The binder covered a largely helical surface of RNA polymerase subunit sigma-70 from an unclassified Oleiphilus, where leucines and aromatic side chains lay among arginines and lysines.

Target sequence: MEHFLKEVEQRAFRMTQFATRNEADALDIVQEAMIKLVNKYSNKPLADLRPLFFRILENSILDWHRKEQLKKKIFFWRIDESDAESEVEMADLSADPLNLLDSEKLGEHLLKVIEQLPVKQQQCFLLRTWEGLSVRETAEVMKINENSVKSHYFRAMEKLRSSKAQLQ

Starting design, a helical minibinder: DEDLLVLYAILALIIYLPPPDDDEIQELRELVREHPDKAREIVQIMQDAASGRISEEEATERMERIVEELIELRRRERRR

This is the structural model for those sequences.
């Protein structure tokens, strides 16, 4: 158990942070997923832990995303009724268009492209390419059919490939 | 960070090479993880292309060569 959690914790945190764009929320989501795995599945074989963990994690990410979409709807209706301006915190993770020749700026650009993907496309891409889950495993983790996984993955790849024009 | 290196190398291959299918992306992921020196070369080629030090065509050719080298290294390991 501990060896598995140490292996995945940083990737899980970064995958979650792509979806939340909020470090504190990402940390809370990952910690809760680890606690659930330990409390409910501590006696499972090592081979079962990875799909179980990412199923818990992806459920929590998608729940977080739905709650954030609902908050945005409520905020929109409040603007129509209230004059209170709320700052929409779009974290500016990329530096403004100064000095794009640095390897750090290239890294920030690529991470921003991933962050801007629709959440299902984003998570399908990361599970397939970074975590290395099969199409079938990804479908089981995300509770969608395999054709949907392939479609989300293809759309994510298209957006990433089109981002090349923005690197110049 | 080894995880970020793998992610950046995969992104570079997706951006510059013909789109890999599902089986190819899994193979590329494992090859890059097994050979961090090659993964760093792939990322450097992308940085050079993005900065204009090399053309996109040259970047593609160099990345294809590295992928061929990785496939050959895996074949040698299987034969042993």
């Amino acid at each position: 158990m501990e060896h598995f959690l140490k292996e995945v914790e940083q990737r899980a945190f970064r995958m979650t942070q792509f979806a939340t764009r909020n470090e504190a929320d990402a940390l809370d989501i990952v910690q809760e997923a680890m606690i659930k795995l330990v409390n409910k599945y501590s006696n499972k074989p090592l081979a079962d832990l990875r799909p179980l963990f990412f199923r818990i994690l992806e459920n929590s990410i998608l729940d977080w995303h739905r709650k954030e979409q609902l908050k945005k709807k409520i905020f929109f209706w409040r603007i129509d009724e209230s004059d209170a301006e709320s700052e929409v915190e779009m974290a500016d993770l990329s530096a403004d268009p100064l000095n794009l020749l640095d390897s750090e700026k290239l890294g920030e650009h690529l991470l921003k492209v991933i962050e801007q993907l629709p959440v299902k496309q984003q998570q399908c891409f990361l599970l397939r390419t970074w975590e290395g889950l099969s199409v079938r495993e990804t479908a089981e983790v995300m509770k969608i059919n395999e054709n949907s996984v392939k479609s989300h993955y293809f759309r994510a790849m298209e957006k990433l490939r089109s981002s090349k024009a923005q690197l110049q | 960070d080894e995880d970020l290196l793998v992610l950046y190398a995969i992104l570079a291959l997706i951006i510059y090479l013909p789109p890999p299918d599902d089986d190819e992306i899994q193979e590329l992921r494992e090859l890059v993880r097994e050979h961090p020196d090659k993964a760093r070369e792939i990322v450097q080629i992308m940085q050079d292309a993005a900065s204009g030090r090399i053309s996109e065509e040259e970047a593609t050719e160099r990345m294809e060569r590295i992928v061929e080298e990785l496939i050959e290294l895996r074949r040698r390991e299987r034969r042993r």

Every structure and outcome described here was computed, not measured. Each step made several replacements together in the parent sequence, the best design up to then. Residues numbered above 80 belong to the target, and lower numbers to the binder unless stated otherwise.

Step 1 combined I14F, L17F and P18R. Ile14, in the first helix, lay against Phe125 and Met157, while in the next loop Leu17 made a backbone hydrogen bond to Arg161 and Pro18 grazed it. The variant was predicted to engage the target far less strongly than the parent. Phe14 added Thr129, but Leu7 left Ile114 and Pro20 left Met157, suggesting that extra bulk displaced neighbouring contacts.

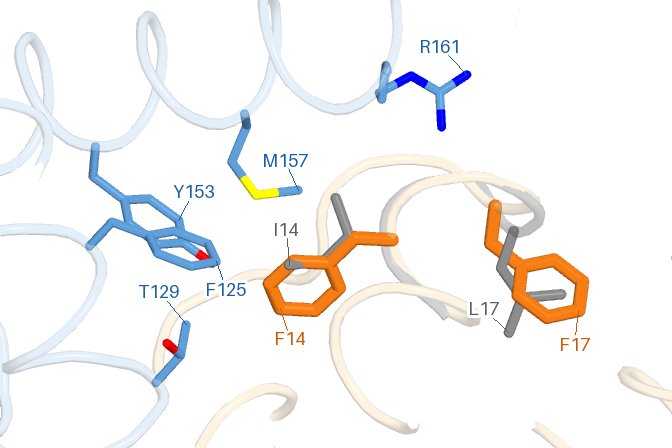
I14F and L17F near target Phe125, Met157 and Arg161, with old side chains gray, new ones orange and target residues blue. In every panel, a dashed line is a polar contact in that particular model; some don't hold up in repeat predictions, and the text doesn't count them.

Step 2 tried I14D and L17D with M46G, at a third-helix methionine resting on Leu106 and Leu110. According to the model, binding decreased sharply. The binder shifted pose, Asp14 paired with Lys164, and Gly46 made no lasting contact. A salt bridge apparently could not repay the lost hydrophobic packing.

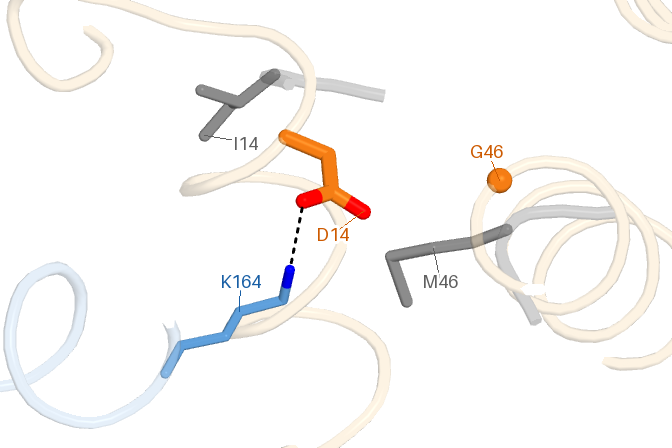
I14D and M46G with target Lys164, the old binder laid onto the new pose.

Step 3 introduced V6K, Y16E and E56Q. Val6 brushed Trp130, Tyr16 leaned on Lys164, and the fourth helix's Glu56 formed a salt bridge with that lysine. The binder was now expected to bind much less readily. Glu16 took over the salt bridge, Gln56 hydrogen-bonded to the lysine, and Lys6 made no steady contact. Lys164 may need cover for its carbon chain as well as a countercharge.

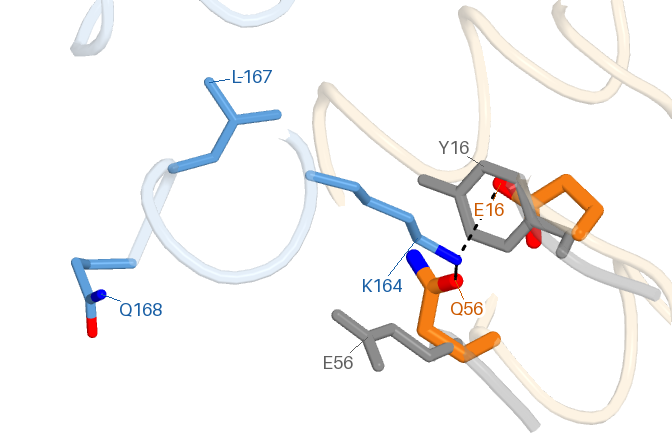
E56Q and Y16E beside target Lys164, Leu167 and Gln168.

Step 4 made D3E, I15D and E56I. Asp3 touched Trp130 and formed a salt bridge with the target's Arg11, while Ile15 and Glu56 met Lys164. Predicted engagement was far weaker, and no reliable pose emerged. A charge at hydrophobic position 15 and the loss of the acid at 56 were both plausible causes.

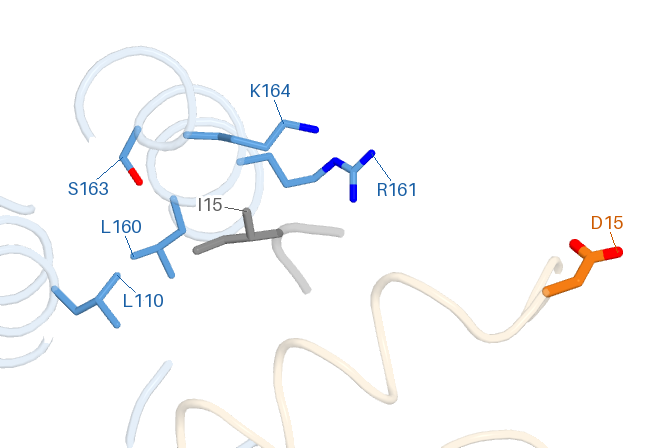
I15D near target Leu160 and Lys164, the variant laid onto the earlier design's pose.

Step 5 brought Y8L, Q26M and Q47A. Tyr8 touched Gly107 and Leu111, Gln26 in the second helix hydrogen-bonded to the Arg128 backbone, and Gln47 touched Leu106. The model left binding essentially unaffected, and the parent stayed. Leu8 found Leu110, Met26 lay on Gly132 and Leu133, and Ala47 met Ser103, so new packing may have balanced the losses.

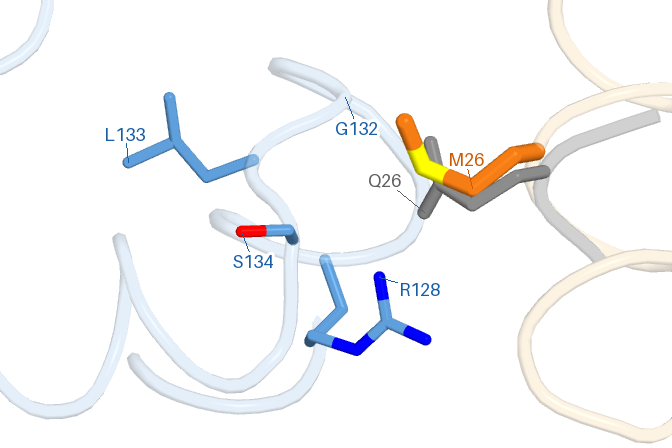
Q26M by target Arg128, Gly132 and Leu133.

Step 6 tested I10V, I25F and S51L. Both isoleucines rested on Thr129, whereas Ser51 had no regular partner. The binder was predicted to bind much less readily. Val10 and Phe25 still met Thr129 and Leu51 reached Leu101, but Pro19 and Pro20 lost Arg161 and Met157. The altered packing may have pushed that loop away.

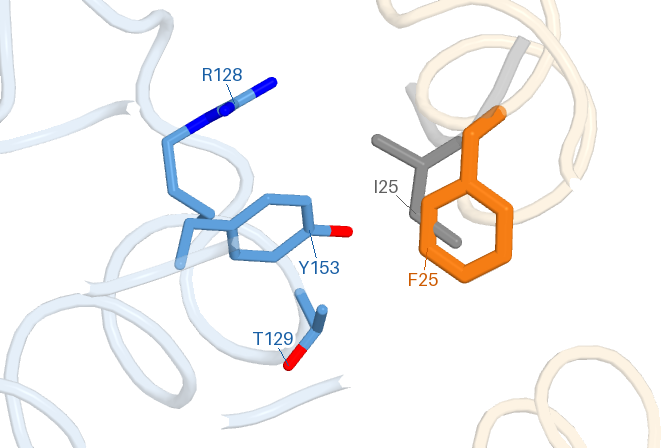
I25F beside target Arg128, Thr129 and Tyr153.

Step 7 joined L11R, I15V and E56Q. Leu11 sat among Leu110, Ile114, Phe125 and Leu160, and the other residues flanked Lys164. Computed engagement fell far below the parent's, with no dependable pose. Burying arginine's charge in so greasy a pocket was the likeliest cause.

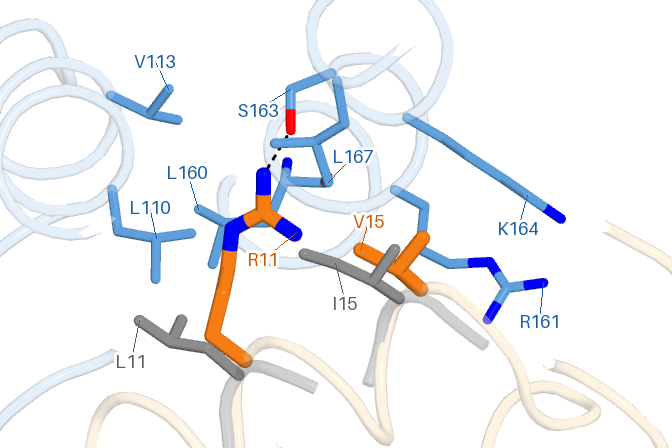
L11R and I15V near target Leu110, Leu160 and Lys164.

Step 8 comprised I15D, L17W and D22Q. Ile15 touched Lys164, Leu17's backbone held Arg161, and Asp22, in the second helix, paired with Arg128. According to the model, binding decreased greatly, and the binder's placement was uncertain. I15D had now accompanied this result twice, though losing Asp22's charge could also have contributed.

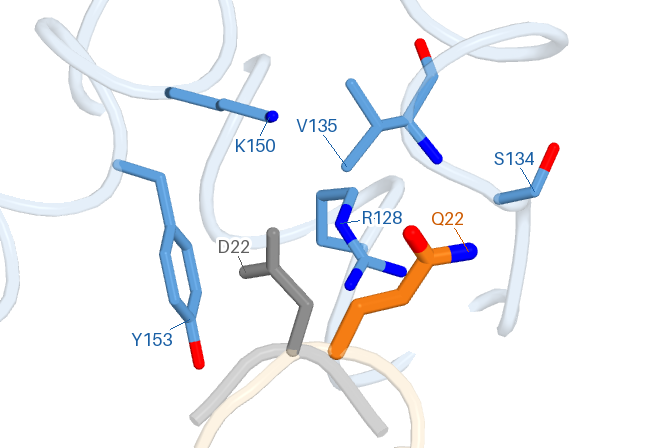
D22Q near target Arg128 and Lys150, the variant laid onto the earlier design's pose.

Step 9 applied L4M, L7F and Y16F along the first helix. Leu4 touched the target's Arg14, Leu7 its Phe18, Ile114 and Trp130, and Tyr16 its Lys164. The binder was now predicted to bind more readily, and this variant became the parent sequence. Met4 added Trp130, Phe16 kept Lys164, and Phe7 spread across Ile114, Phe125, Leu126, Thr129 and Trp130. Fuller coverage of this aromatic patch probably outweighed Asp3's lost salt bridge, although no replacement was tested alone.

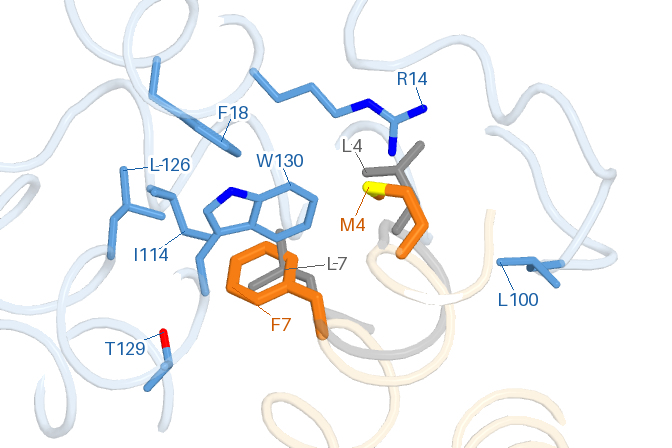
L7F and L4M among target Arg14, Phe18, Ile114 and Trp130.

Step 10 combined Y8L, I14W and R29N. Tyr8 now lay on Leu101 and Leu110, Ile14 on Phe125 and Met157, and Arg29 hydrogen-bonded to the backbone of Thr129 and Trp130. The variant was modelled as engaging far less strongly than the new parent. Trp14 gained a hydrogen bond to Tyr153, but Asn29 kept only its bond to Thr129. Since Y8L had been tolerated earlier, tryptophan's bulk or asparagine's short reach seemed more likely responsible.

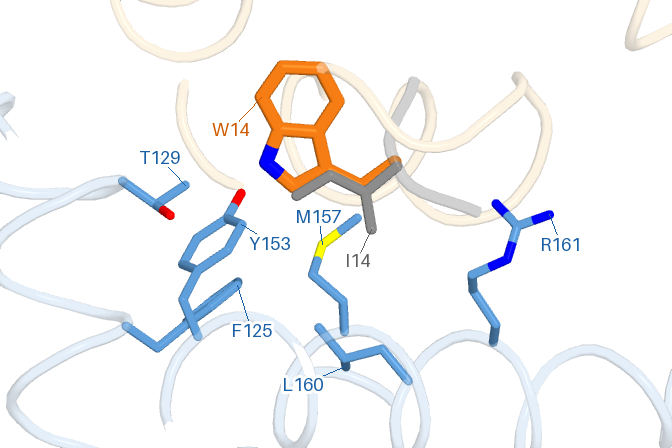
I14W near target Phe125, Tyr153 and Met157.

Step 11 tried D22E, Q47A and R76E. Asp22 now paired with Lys150, Gln47 touched Leu101, Asp102 and Leu106, and Arg76 had no steady partner. Modelled binding hardly changed, so the parent was retained. Glu22 preserved the backbone bond to Arg128, Ala47 merely skimmed Leu106, and Glu76 stayed clear. Gln47's contacts thus appeared dispensable.

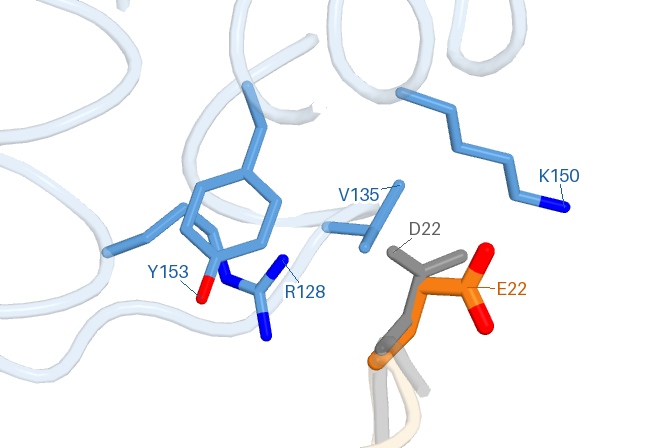
D22E beside target Arg128, Val135 and Lys150.

Step 12 made F7V, I14T and I25V. Phe7 filled the patch by Trp130, Ile14 met Phe125 and Met157, and Ile25 now touched Tyr153. The binder was expected to bind far less readily, and no trustworthy pose was found. Shrinking all these side chains presumably left too little hydrophobic contact.

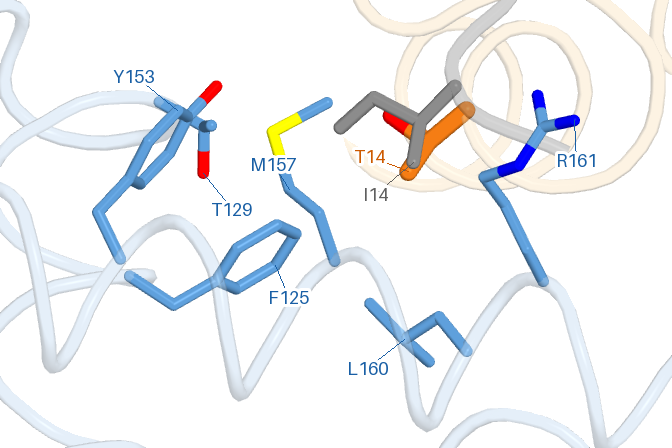
I14T near target Phe125, Met157 and Leu160.

Step 13 introduced I14A, I15E and M46V, at residues touching Phe125, Leu160 and Leu110 respectively, among others. Predicted engagement was much weaker than the parent's. Each new residue lost that partner, leaving Ala14 on Met157, Glu15 on Lys164 and Val46 on Leu106. Shorter or charged side chains seemed unable to fill this hydrophobic surface.

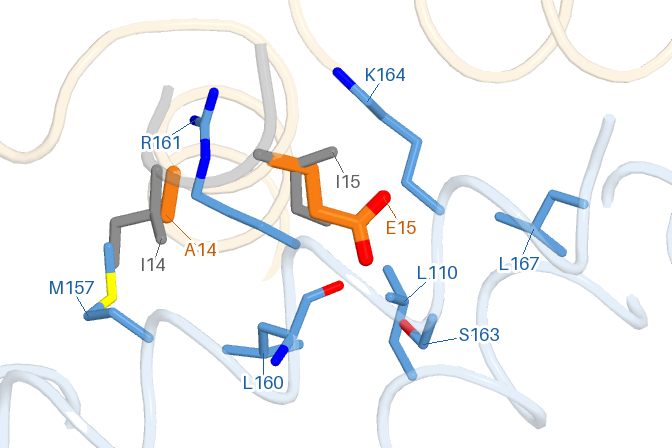
I14A and I15E near target Met157, Leu160 and Lys164.

Step 14 brought Y8F, Q26M and A49F. Tyr8 rested on Leu101 and Leu110, Gln26 now hydrogen-bonded to the Gly132 backbone, and Ala49, in the third helix, had no lasting contact. According to the model, binding increased, and all three were carried into the parent sequence. Phe8 added Pro97, Met26 reached Leu133, and Phe49 lay across Lys164, Leu167 and Gln168, with a backbone hydrogen bond to the glutamine. Wider nonpolar coverage probably helped, though the credit could not be divided.

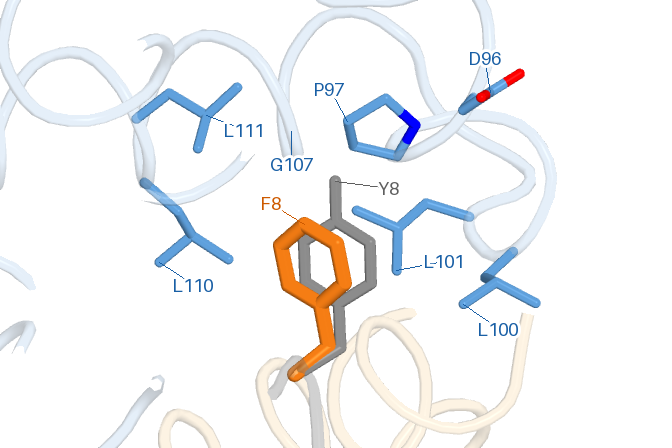
Y8F among target Pro97, Leu101 and Leu110.

Step 15 tested D1Y, D3E and I54Y. The loop residues Asp1 and Ile54 grazed Leu100 and Gln168 respectively, and Asp3 touched the target's Arg11 and Trp130. The binder was predicted to bind less readily. Tyr1 and Glu3 kept the same partners, and Tyr54 gained a backbone hydrogen bond to Gln168, so the contacts did not explain the decline.

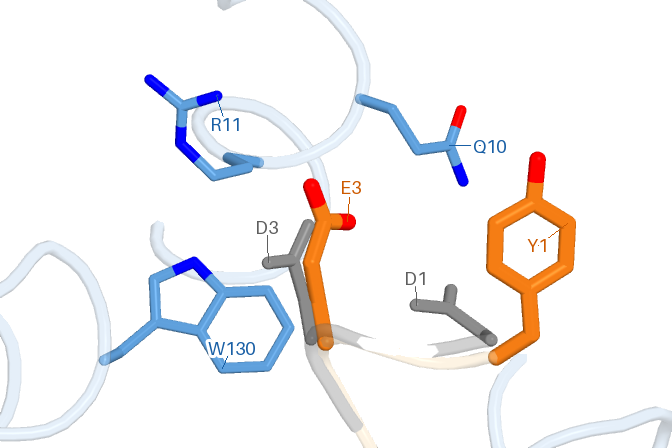
D3E and D1Y near target Gln10, Arg11 and Trp130.

Step 16 joined L17V, R29H and Q47K. Leu17 bonded to Arg161 through its own backbone, Arg29 to the backbone of Thr129 and Trp130, and Gln47 to that of Asp102. Computed engagement was weaker than the parent's. Val17 kept its bond, but His29 only rested on Thr129 and Lys47 on Ser103. Because alanine had been tolerated at 47, Arg29's missing hydrogen bonds seemed the likelier cost.

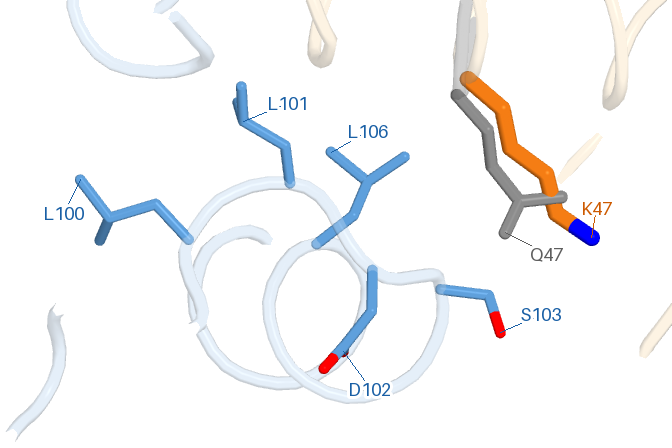
Q47K beside target Asp102, Ser103 and Leu106.

Step 17 applied I14L, L17N and P19L. Ile14 nestled against Phe125, Met157 and Leu160, while Leu17 and Pro19 met Arg161. According to the model, binding decreased. Leu14 still met Met157 but lost Phe125 and Leu160, and Asn17 and Leu19 let go of the target. Isoleucine's branching and proline's rigidity may both have mattered.

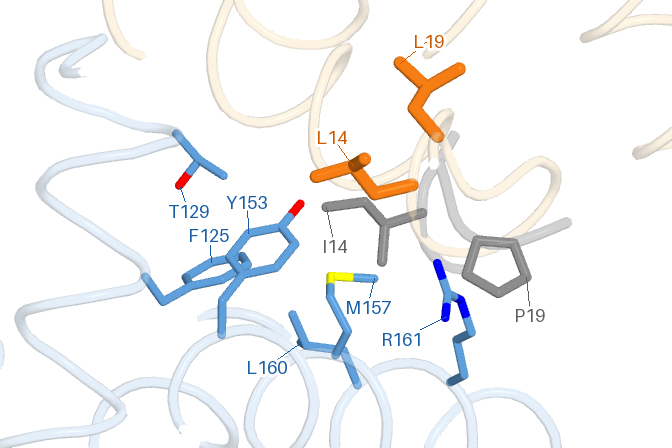
I14L and P19L near target Phe125, Met157 and Arg161.

The best design overall came from step 14 and carried L4M, L7F, Y8F, Y16F, Q26M and A49F. It was predicted, with a confidently modelled interface, to bind better than the starting design.

Final sequence: DEDMLVFFAILALIIFLPPPDDDEIMELRELVREHPDKAREIVQIMQDFASGRISEEEATERMERIVEELIELRRRERRR

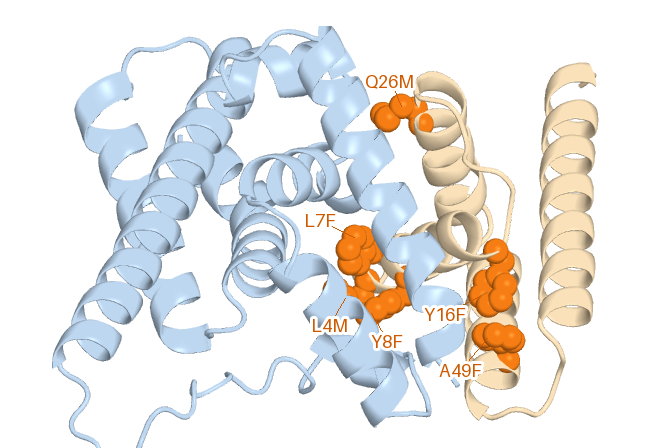
The final complex, with the target pale blue, the binder pale orange and side chains that differ from the start as orange spheres.

The predictions favored a hydrophobic first helix: methionine at 4 and phenylalanine at 7 by Trp130, phenylalanine at 8 by Leu101, leucine at 11 by Ile114, and isoleucines at 14 and 15 along Phe125, Met157 and Leu160. Around this core, they favored Met46 on Leu106 and Leu110, Met26 by Leu133, and Phe16, Phe49 and Glu56 around Lys164. They also favored an acid at 22 near Arg128, a long hydrogen-bond donor at 29, and an unchanged loop beside Arg161.

The changes to avoid, on these predictions, were charges at 11, 14 or 15 and smaller side chains in the core. Every variant that replaced Ile14, Ile15, Leu17, Arg29 or Glu56 fared worse, though always with other replacements present, so these preferences remain inferences.